# Nanobody variants against the LCCL domain of mouse cysteine-rich secretory protein LCCL domain-containing 1

The target was the LCCL domain of mouse cysteine-rich secretory protein LCCL domain-containing 1: MSQIVSCEVRLRDQCKGTTCNRYECPAGCLDSKAKVIGSVHYEMQSSICRAAIHYGIIDNEGGWVDVTRQGRKHYFIKSNRNGIQTIGKYHSANSF

The starting nanobody, numbered sequentially along its chain, was: EVQLVESGGGLVQPGGSLTLSCAASGFAVSSYIMAWYRQAPGKKRELVAGIARLGGTDYDDSVKGRFTISRDNAKNSVYLQMNSLRAEDTAVYYCARRNVNPDGRVLVVWGQGTLVTVSS

The predicted pose of the binder on its target:
Amino acid sequence: MSQIVSCEVRLRDQCKGTTCNRYECPAGCLDSKAKVIGSVHYEMQSSICRAAIHYGIIDNEGGWVDVTRQGRKHYFIKSNRNGIQTIGKYHSANSF
Amino acid sequence: EVQLVESGGGLVQPGGSLTLSCAASGFAVSSYIMAWYRQAPGKKRELVAGIARLGGTDYDDSVKGRFTISRDNAKNSVYLQMNSLRAEDTAVYYCARRNVNPDGRVLVVWGQGTLVTVSS
């Protein structure tokens, strides 16, 4: 069952275990300023919904987002995709 | 005009199978969460299965392994394959289009429903 989240909600705040819930994102998250760190793999402080838009599993109309934690990554590459500019991070952190 | 038209309901014996269809018009099924809900007599309408924009699916625990939701984008249609039917699956089944507004409200567009009766 999905959990409705706002555009600003970070995975770090919603997923405490190894298996995360399905999240349901509202329309309009392109207009949010919530940060996204990475590309393809995203750091846990990233907005769930804006990362999902960047990745391409939803667009600005929202939708369901399935999250699987991917463990530690050594770096997160910034990019601009689907209207979302992300932030780079070049040291190890947990990811999804 | 947005419309959802369900079909395929009927009477079936326990253990049987049935395929429900939902023809959509006025929007592309690929652009929204599409879902099947059901409402048994005297009970609230409950989510049965859903399919996300990129094809990810979710199911109520009571139907996992027995029901399969699918989508045909070319026919703008959504399907529910129901196998191993049980008496407790008896309900009116509704096709639905679902999204969440920017202010957080869930919006659902409903079909008219199709009756499934599972009885000996």
């Amino acid at each position: 069952m999905s959990q409705i989240v706002s555009c600003e909600v970070r995975l770090r705040d919603q997923c405490k275990g190894t298996t995360c819930n399905r999240y349901e994102c509202p329309a309009g998250c392109l207009d949010s300023k919530a940060k996204v760190i990475g590309s393809v793999h995203y750091e846990m402080q990233s907005s769930i919904c804006r990362a999902a838009i960047h990745y391409g599993i939803i667009d600005n109309e929202g939708g369901w987002v399935d999250v699987t934690r991917q463990g530690r990554k050594h770096y997160f590459i910034k990019s601009n995709r689907n209207g979302i500019q992300t932030i780079g991070k070049y040291h190890s952190a947990n990811s999804f | 005009e947005v419309q959802l038209v369900e079909s395929g309901g009927g009477l079936v014996q326990p253990g049987g199978s049935l395929t429900l269809s939902c023809a959509a018009s006025g929007f592309a099924v690929s652009s929204y969460i599409m879902a099947w809900y059901r409402q048994a007599p005297g009970k609230k309408r409950e989510l049965v299965a859903g399919i996300a924009r990129l094809g990810g699916t979710d199911y109520d625990d009571s139907v996992k392994g027995r029901f399969t939701i699918s989508r045909d984008n070319a026919k703008n249609s959504v399907y529910l394959q129901m196998n191993s039917l049980r008496a407790e699956d008896t309900a009116v089944y509704y096709c639905a289009r679902r999204n969440v507004n920017p202010d957080g409200r869930v919006l659902v567009v409903w079909g008219q429903g199709t009756l499934v009766t599972v009885s000996s």

All structures and binding outcomes here were predicted by a computer model of the interface, and none was measured.

(1) Gly50→Phe, in the nanobody's CDR2, gave a predicted loss against the starting design, which served as the first template. An aromatic ring needs room that glycine does not, but neither design could be placed reliably on the target, so no contact explained the result.

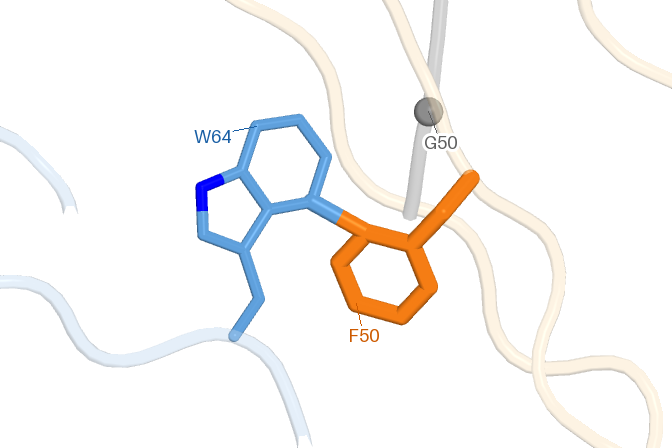
Gly50→Phe with target Trp64, showing the old residue in gray, the new side chain in orange and the target in blue. Throughout, dashed lines are the polar contacts of just the one model drawn; the text goes by what most predictions agree on, which may be fewer bonds.

(2) Ile51→Tyr, also in CDR2, was predicted to be harmless but no improvement, and was not kept. Exchanging a branched aliphatic side chain for a phenol left the binding mode undefined.

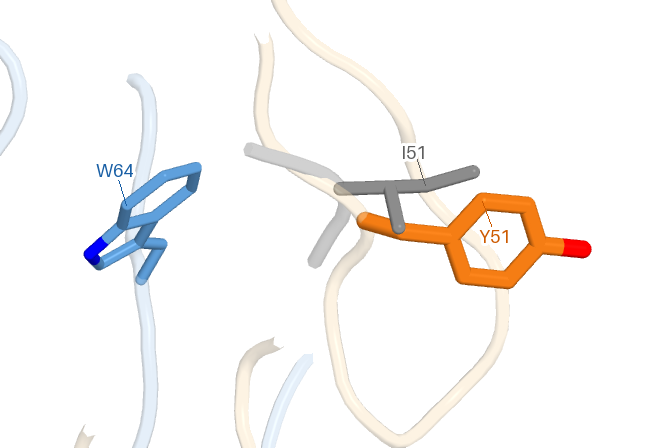
Ile51→Tyr with target Trp64.

(3) Ala52→Met/Gly56→Asp/Val100→Asn was expected to hurt. It added bulk and a negative charge to CDR2 and made a CDR3 position polar. With the complex still uncertain, the loss could not be traced to one mutation.

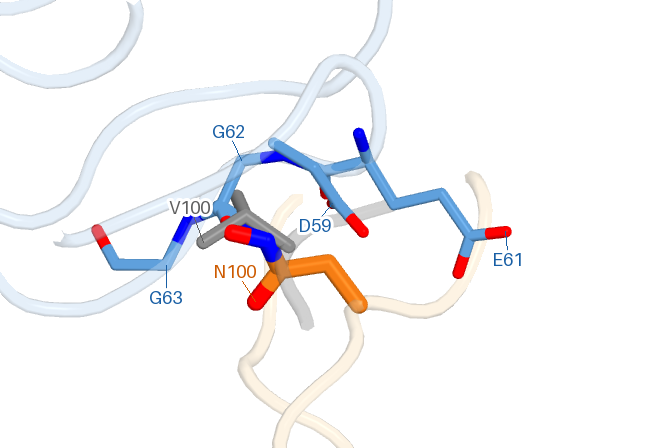
Val100→Asn with target Asp59, Glu61, Gly62 and Gly63, the template overlaid on the variant's pose.

(4) Ile33→Val/Asp58→Lys/Arg98→Tyr was predicted to be harmful. The variant trimmed a CDR1 side chain, reversed a charge in CDR2 and removed one from CDR3. It yielded no trustworthy contacts to account for the outcome.

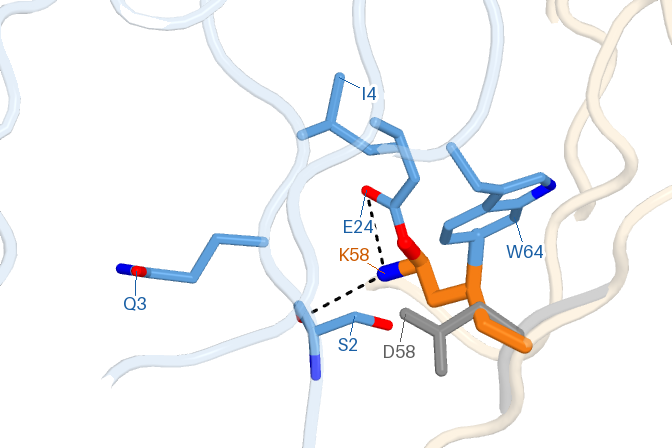
Asp58→Lys with target Ser2, Gln3, Ile4, Glu24 and Trp64, the template overlaid on the variant's pose.

(5) Ile33→Trp brought a predicted loss. The large indole may have been too much for this CDR1 position, although the model offered no dependable geometry in which to check that.

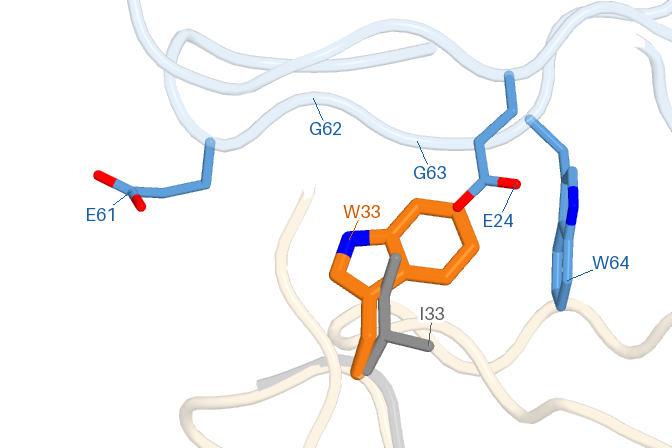
Ile33→Trp with target Glu24 and Glu61 through Trp64, the template overlaid on the variant's pose.

(6) Leu54→Ala/Arg98→Ile/Val100→Tyr was expected to hurt. CDR2 gave up hydrophobic surface, while CDR3 lost a positive charge and acquired a ring. The nanobody's placement remained unresolved, and the three effects could not be separated.

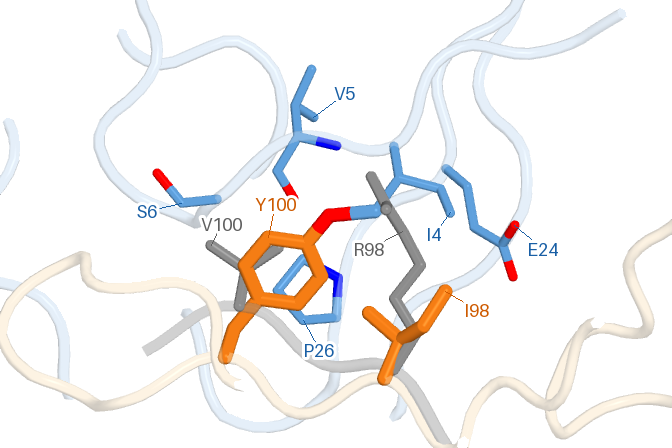
Arg98→Ile and Val100→Tyr with target Ile4, Val5, Ser6, Glu24 and Pro26, the template overlaid on the variant's pose.

(7) For Pro102→Glu, in CDR3, the result was a slight predicted loss. Replacing proline frees the backbone, and glutamate adds a charge, but there were no reliable contacts to show whether either mattered.

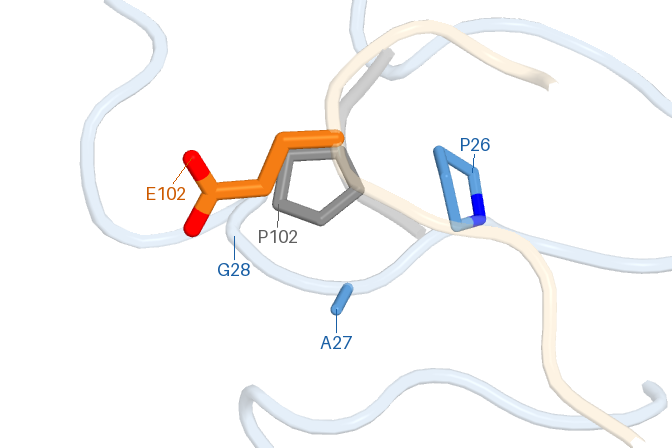
Pro102→Glu with target Pro26, Ala27 and Gly28.

(8) Val100→Asn, this time alone, was predicted to be harmful. Asparagine is close to valine in size but polar, which suggested a preference for a nonpolar side chain at this CDR3 position. The binding mode was still unsettled, and the starting design remained the template.

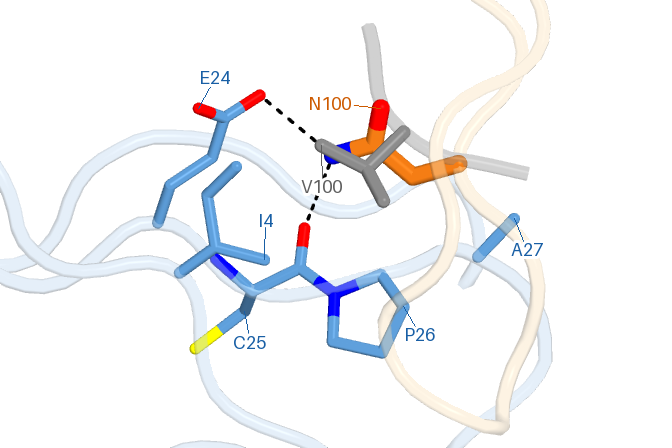
Val100→Asn with target Ile4 and Glu24 through Ala27.

(9) Arg53→Val/Gly56→Ala/Asn101→Glu produced a large predicted gain and became the template. For the first time, the nanobody took up a credible position on the target. In CDR2, Val53 rested against the target loop residues Asp59 and Glu61, and Ala56 grazed target Trp64. In CDR3, Glu101 made only a marginal contact with target Pro26. Arginine might seem the natural partner for two acidic residues, but a compact valine may have fitted against that loop more easily. Because the three mutations arrived together, none could be credited individually.

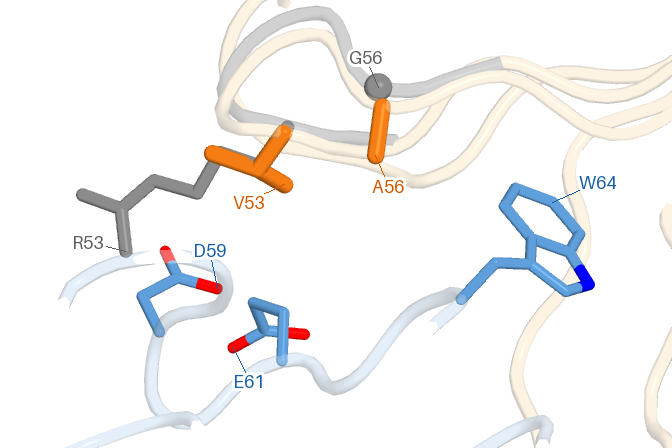
Arg53→Val and Gly56→Ala with target Asp59, Glu61 and Trp64, the preceding template overlaid on the variant's pose.

(10) Ile33→Val, on its own, was expected to help and was carried forward. Both side chains lay against Trp64, on a strand of the target, so the CDR1 residue kept its partner. Valine, shorter by one carbon, probably preserved the hydrophobic contact with less crowding. The same mutation had been part of the losing variant 4, but with two companions and on a different template.

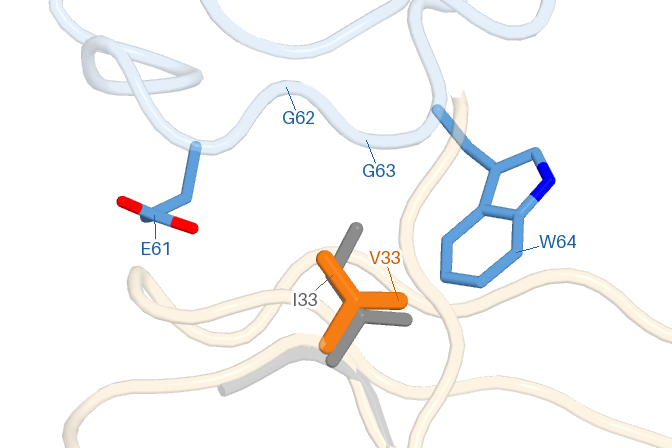
Ile33→Val with target Glu61, Gly62, Gly63 and Trp64.

(11) Val106→Arg, in CDR3, led to a large predicted loss. Val106 had only brushed target Ile4, yet with arginine the complex could no longer be modelled with confidence. A long, charged side chain may have been poorly accommodated beside that hydrophobic residue, or may have disturbed CDR3 itself. So light a contact did not explain the size of the effect.

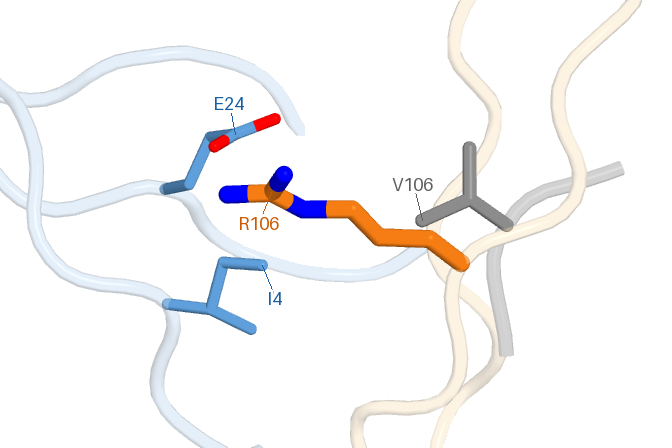
Val106→Arg with target Ile4 and Glu24.

(12) Gly50→Met/Tyr59→Met/Val100→Ile was predicted to be very harmful. In the template, the CDR2 residues Gly50 and Tyr59 just reached target Trp64 and Met1, respectively. Val100 was more deeply engaged, nestling against target Ile4 and Pro26 while its backbone formed a hydrogen bond with that of target Ala27. The variant had no well-defined binding mode. Extra bulk at position 50 or 100 could have pushed the partners apart, but neither mutation was tested alone.

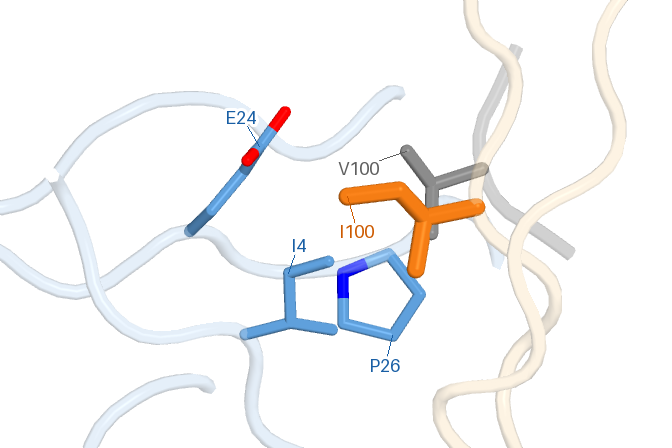
Val100→Ile with target Ile4, Glu24 and Pro26.

(13) Val53→Met was expected to hurt badly. Valine had sat against target Asp59 and Glu61, whereas the methionine variant found no reliable placement. Since both residues are nonpolar, the likelier problem was the length and flexibility of methionine.

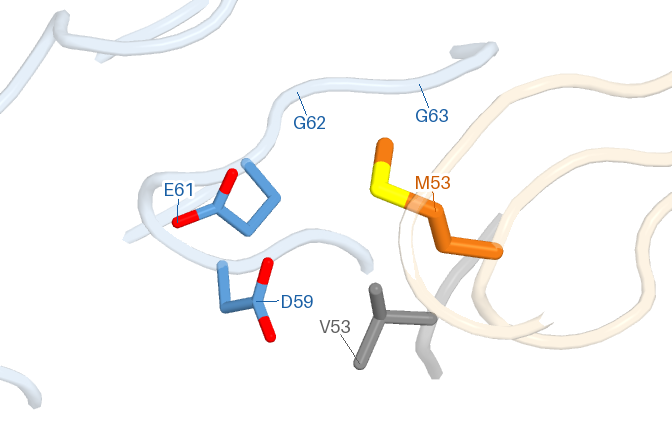
Val53→Met with target Asp59, Glu61, Gly62 and Gly63.

(14) Asn99→Arg, in CDR3, was predicted to be helpful and entered the template. Asparagine had scarcely reached target Ala27. Arginine packed against that residue and also formed a salt bridge with target Glu61. The gain plausibly came from both parts of the side chain, with the long stem supplying contact surface and the guanidinium group pairing with a carboxylate that asparagine had not engaged.

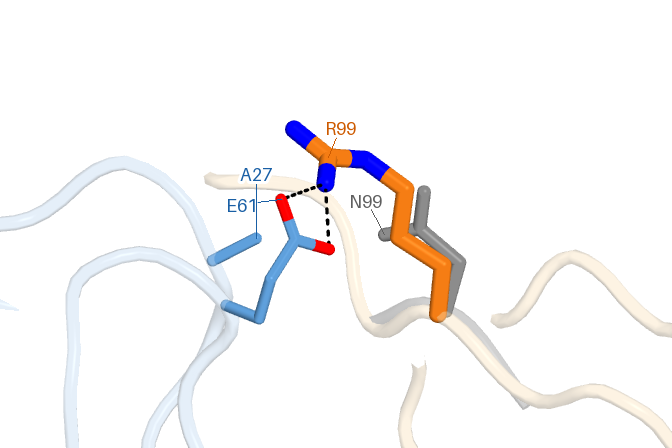
Asn99→Arg with target Ala27 and Glu61.

(15) With Val33→Leu/Asp58→Leu/Val106→Trp came a large predicted loss, and the nanobody's position became uncertain. Asp58, in CDR2, had formed a salt bridge with target Arg22, hydrogen-bonded to the side chain and backbone of target Ser2, and lain against target Met1 and Trp64. Leucine has a similar shape but can make none of those polar interactions, so it was a reasonable suspect. However, the larger residues replacing Val33 and Val106, beside target Trp64 and Ile4, may also have contributed.

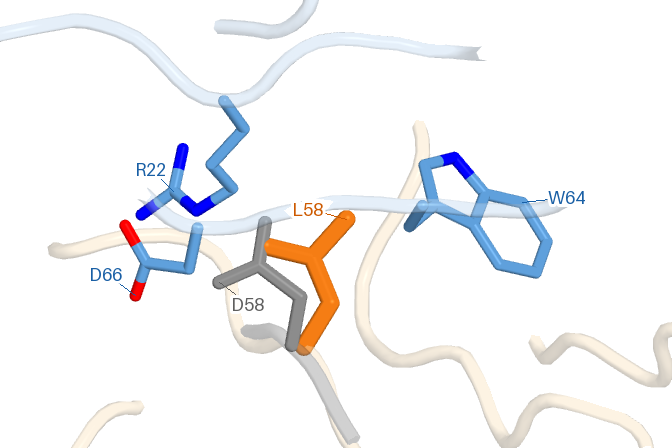
Asp58→Leu with target Arg22, Trp64 and Asp66, the template overlaid on the variant's pose.

(16) Val53→His was predicted to be strongly harmful. Histidine stayed in contact with target Asp59 and even formed a hydrogen bond to it, but no longer packed against target Glu61. Elsewhere, nanobody Leu54 lost its packing against target Ile57, as did the framework residue Asp60 against target Met1. The ring appeared to have shifted the nanobody at a cost that one hydrogen bond could not repay. As with methionine, this pointed to limited room at position 53.

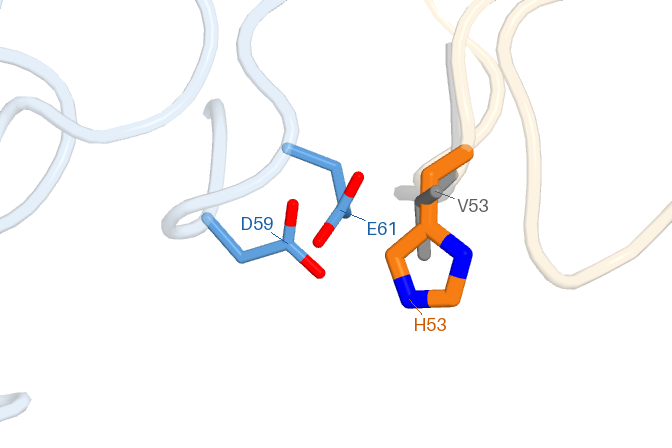
Val53→His with target Asp59 and Glu61.

(17) Ala52→Leu/Ala56→Met/Pro102→Val gave a large predicted loss. Leu52 kept alanine's contact with target Trp64 and added Gly63, while Met56 traded a faint contact with target Trp64 for packing against Ile57. Val102 skimmed target Pro26 and Ala27, as proline had, and also Gly28. Meanwhile, nanobody Leu54 and Asp58 lost their packing against target Ile57 and Met1, respectively, and Asp58 came close to the like charge of target Asp66. A backbone hydrogen bond to target Arg22 passed from nanobody Thr57 to Tyr59. The bulkier side chains seemed to have moved CDR2 out of register, though no single mutation could be blamed.

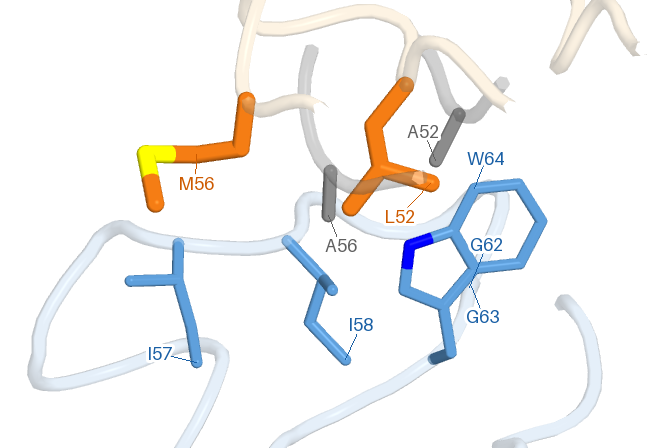
Ala52→Leu and Ala56→Met with target Ile57, Ile58, Gly62, Gly63 and Trp64.

(18) Pro102→Thr was predicted to be neutral, and the template kept its proline. Light contacts with target Pro26 and Ala27 gave way to threonine packing against target Gly28. Together with the small effect of glutamate in variant 7, this suggested a fairly tolerant position at the rim of the interface.

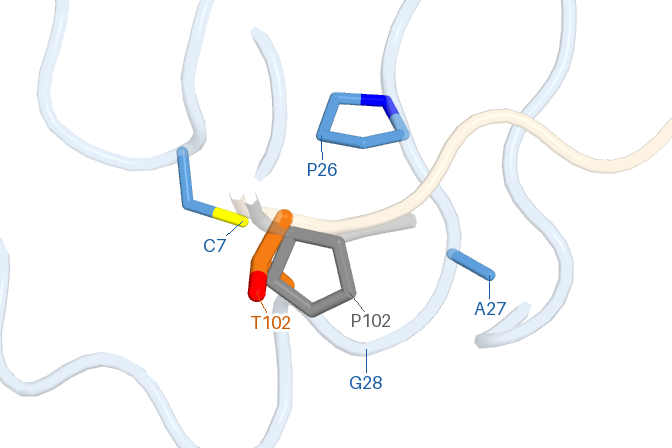
Pro102→Thr with target Cys7, Pro26, Ala27 and Gly28.

The best design overall was variant 14, which carried Ile33→Val/Arg53→Val/Gly56→Ala/Asn99→Arg/Asn101→Glu. It represented a large predicted gain over the start, and its interface was modelled with moderate confidence.

Its sequence was: EVQLVESGGGLVQPGGSLTLSCAASGFAVSSYVMAWYRQAPGKKRELVAGIAVLGATDYDDSVKGRFTISRDNAKNSVYLQMNSLRAEDTAVYYCARRRVEPDGRVLVVWGQGTLVTVSS

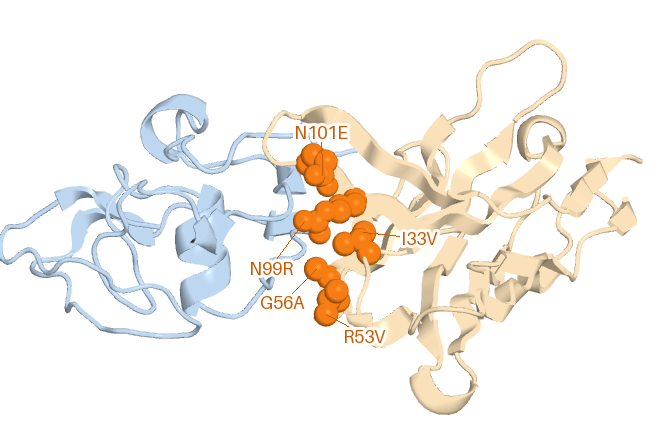
The whole final complex, with the target in pale blue, the nanobody in pale orange and side chains that differ from the start as orange spheres.

Against this target, the predictions favored compact nonpolar side chains at the close contacts: nanobody Val33 and Ala52 on target Trp64, Val53 on target Asp59 and Glu61, and Val100 on target Ile4 and Pro26. Nanobody Leu54 extended the packing along target Ile57 to Asp59, and the framework residues Leu47 and Asp60 covered target Met1. Backbone hydrogen bonds tied nanobody Thr57 to target Arg22 and nanobody Val100 to target Ala27.

The predictions also favored complementary charges where they could reach a partner, with an acidic residue at nanobody position 58 for target Arg22 and Ser2, and arginines at 98 and 99 for target Glu24 and Glu61. They disfavored side chains larger than valine at nanobody positions 33 and 53, polar asparagine at 100 and arginine at 106. Variants that replaced Asp58 or Arg98, or enlarged Ala52, also fared worse, although those mutations were only tried in combinations.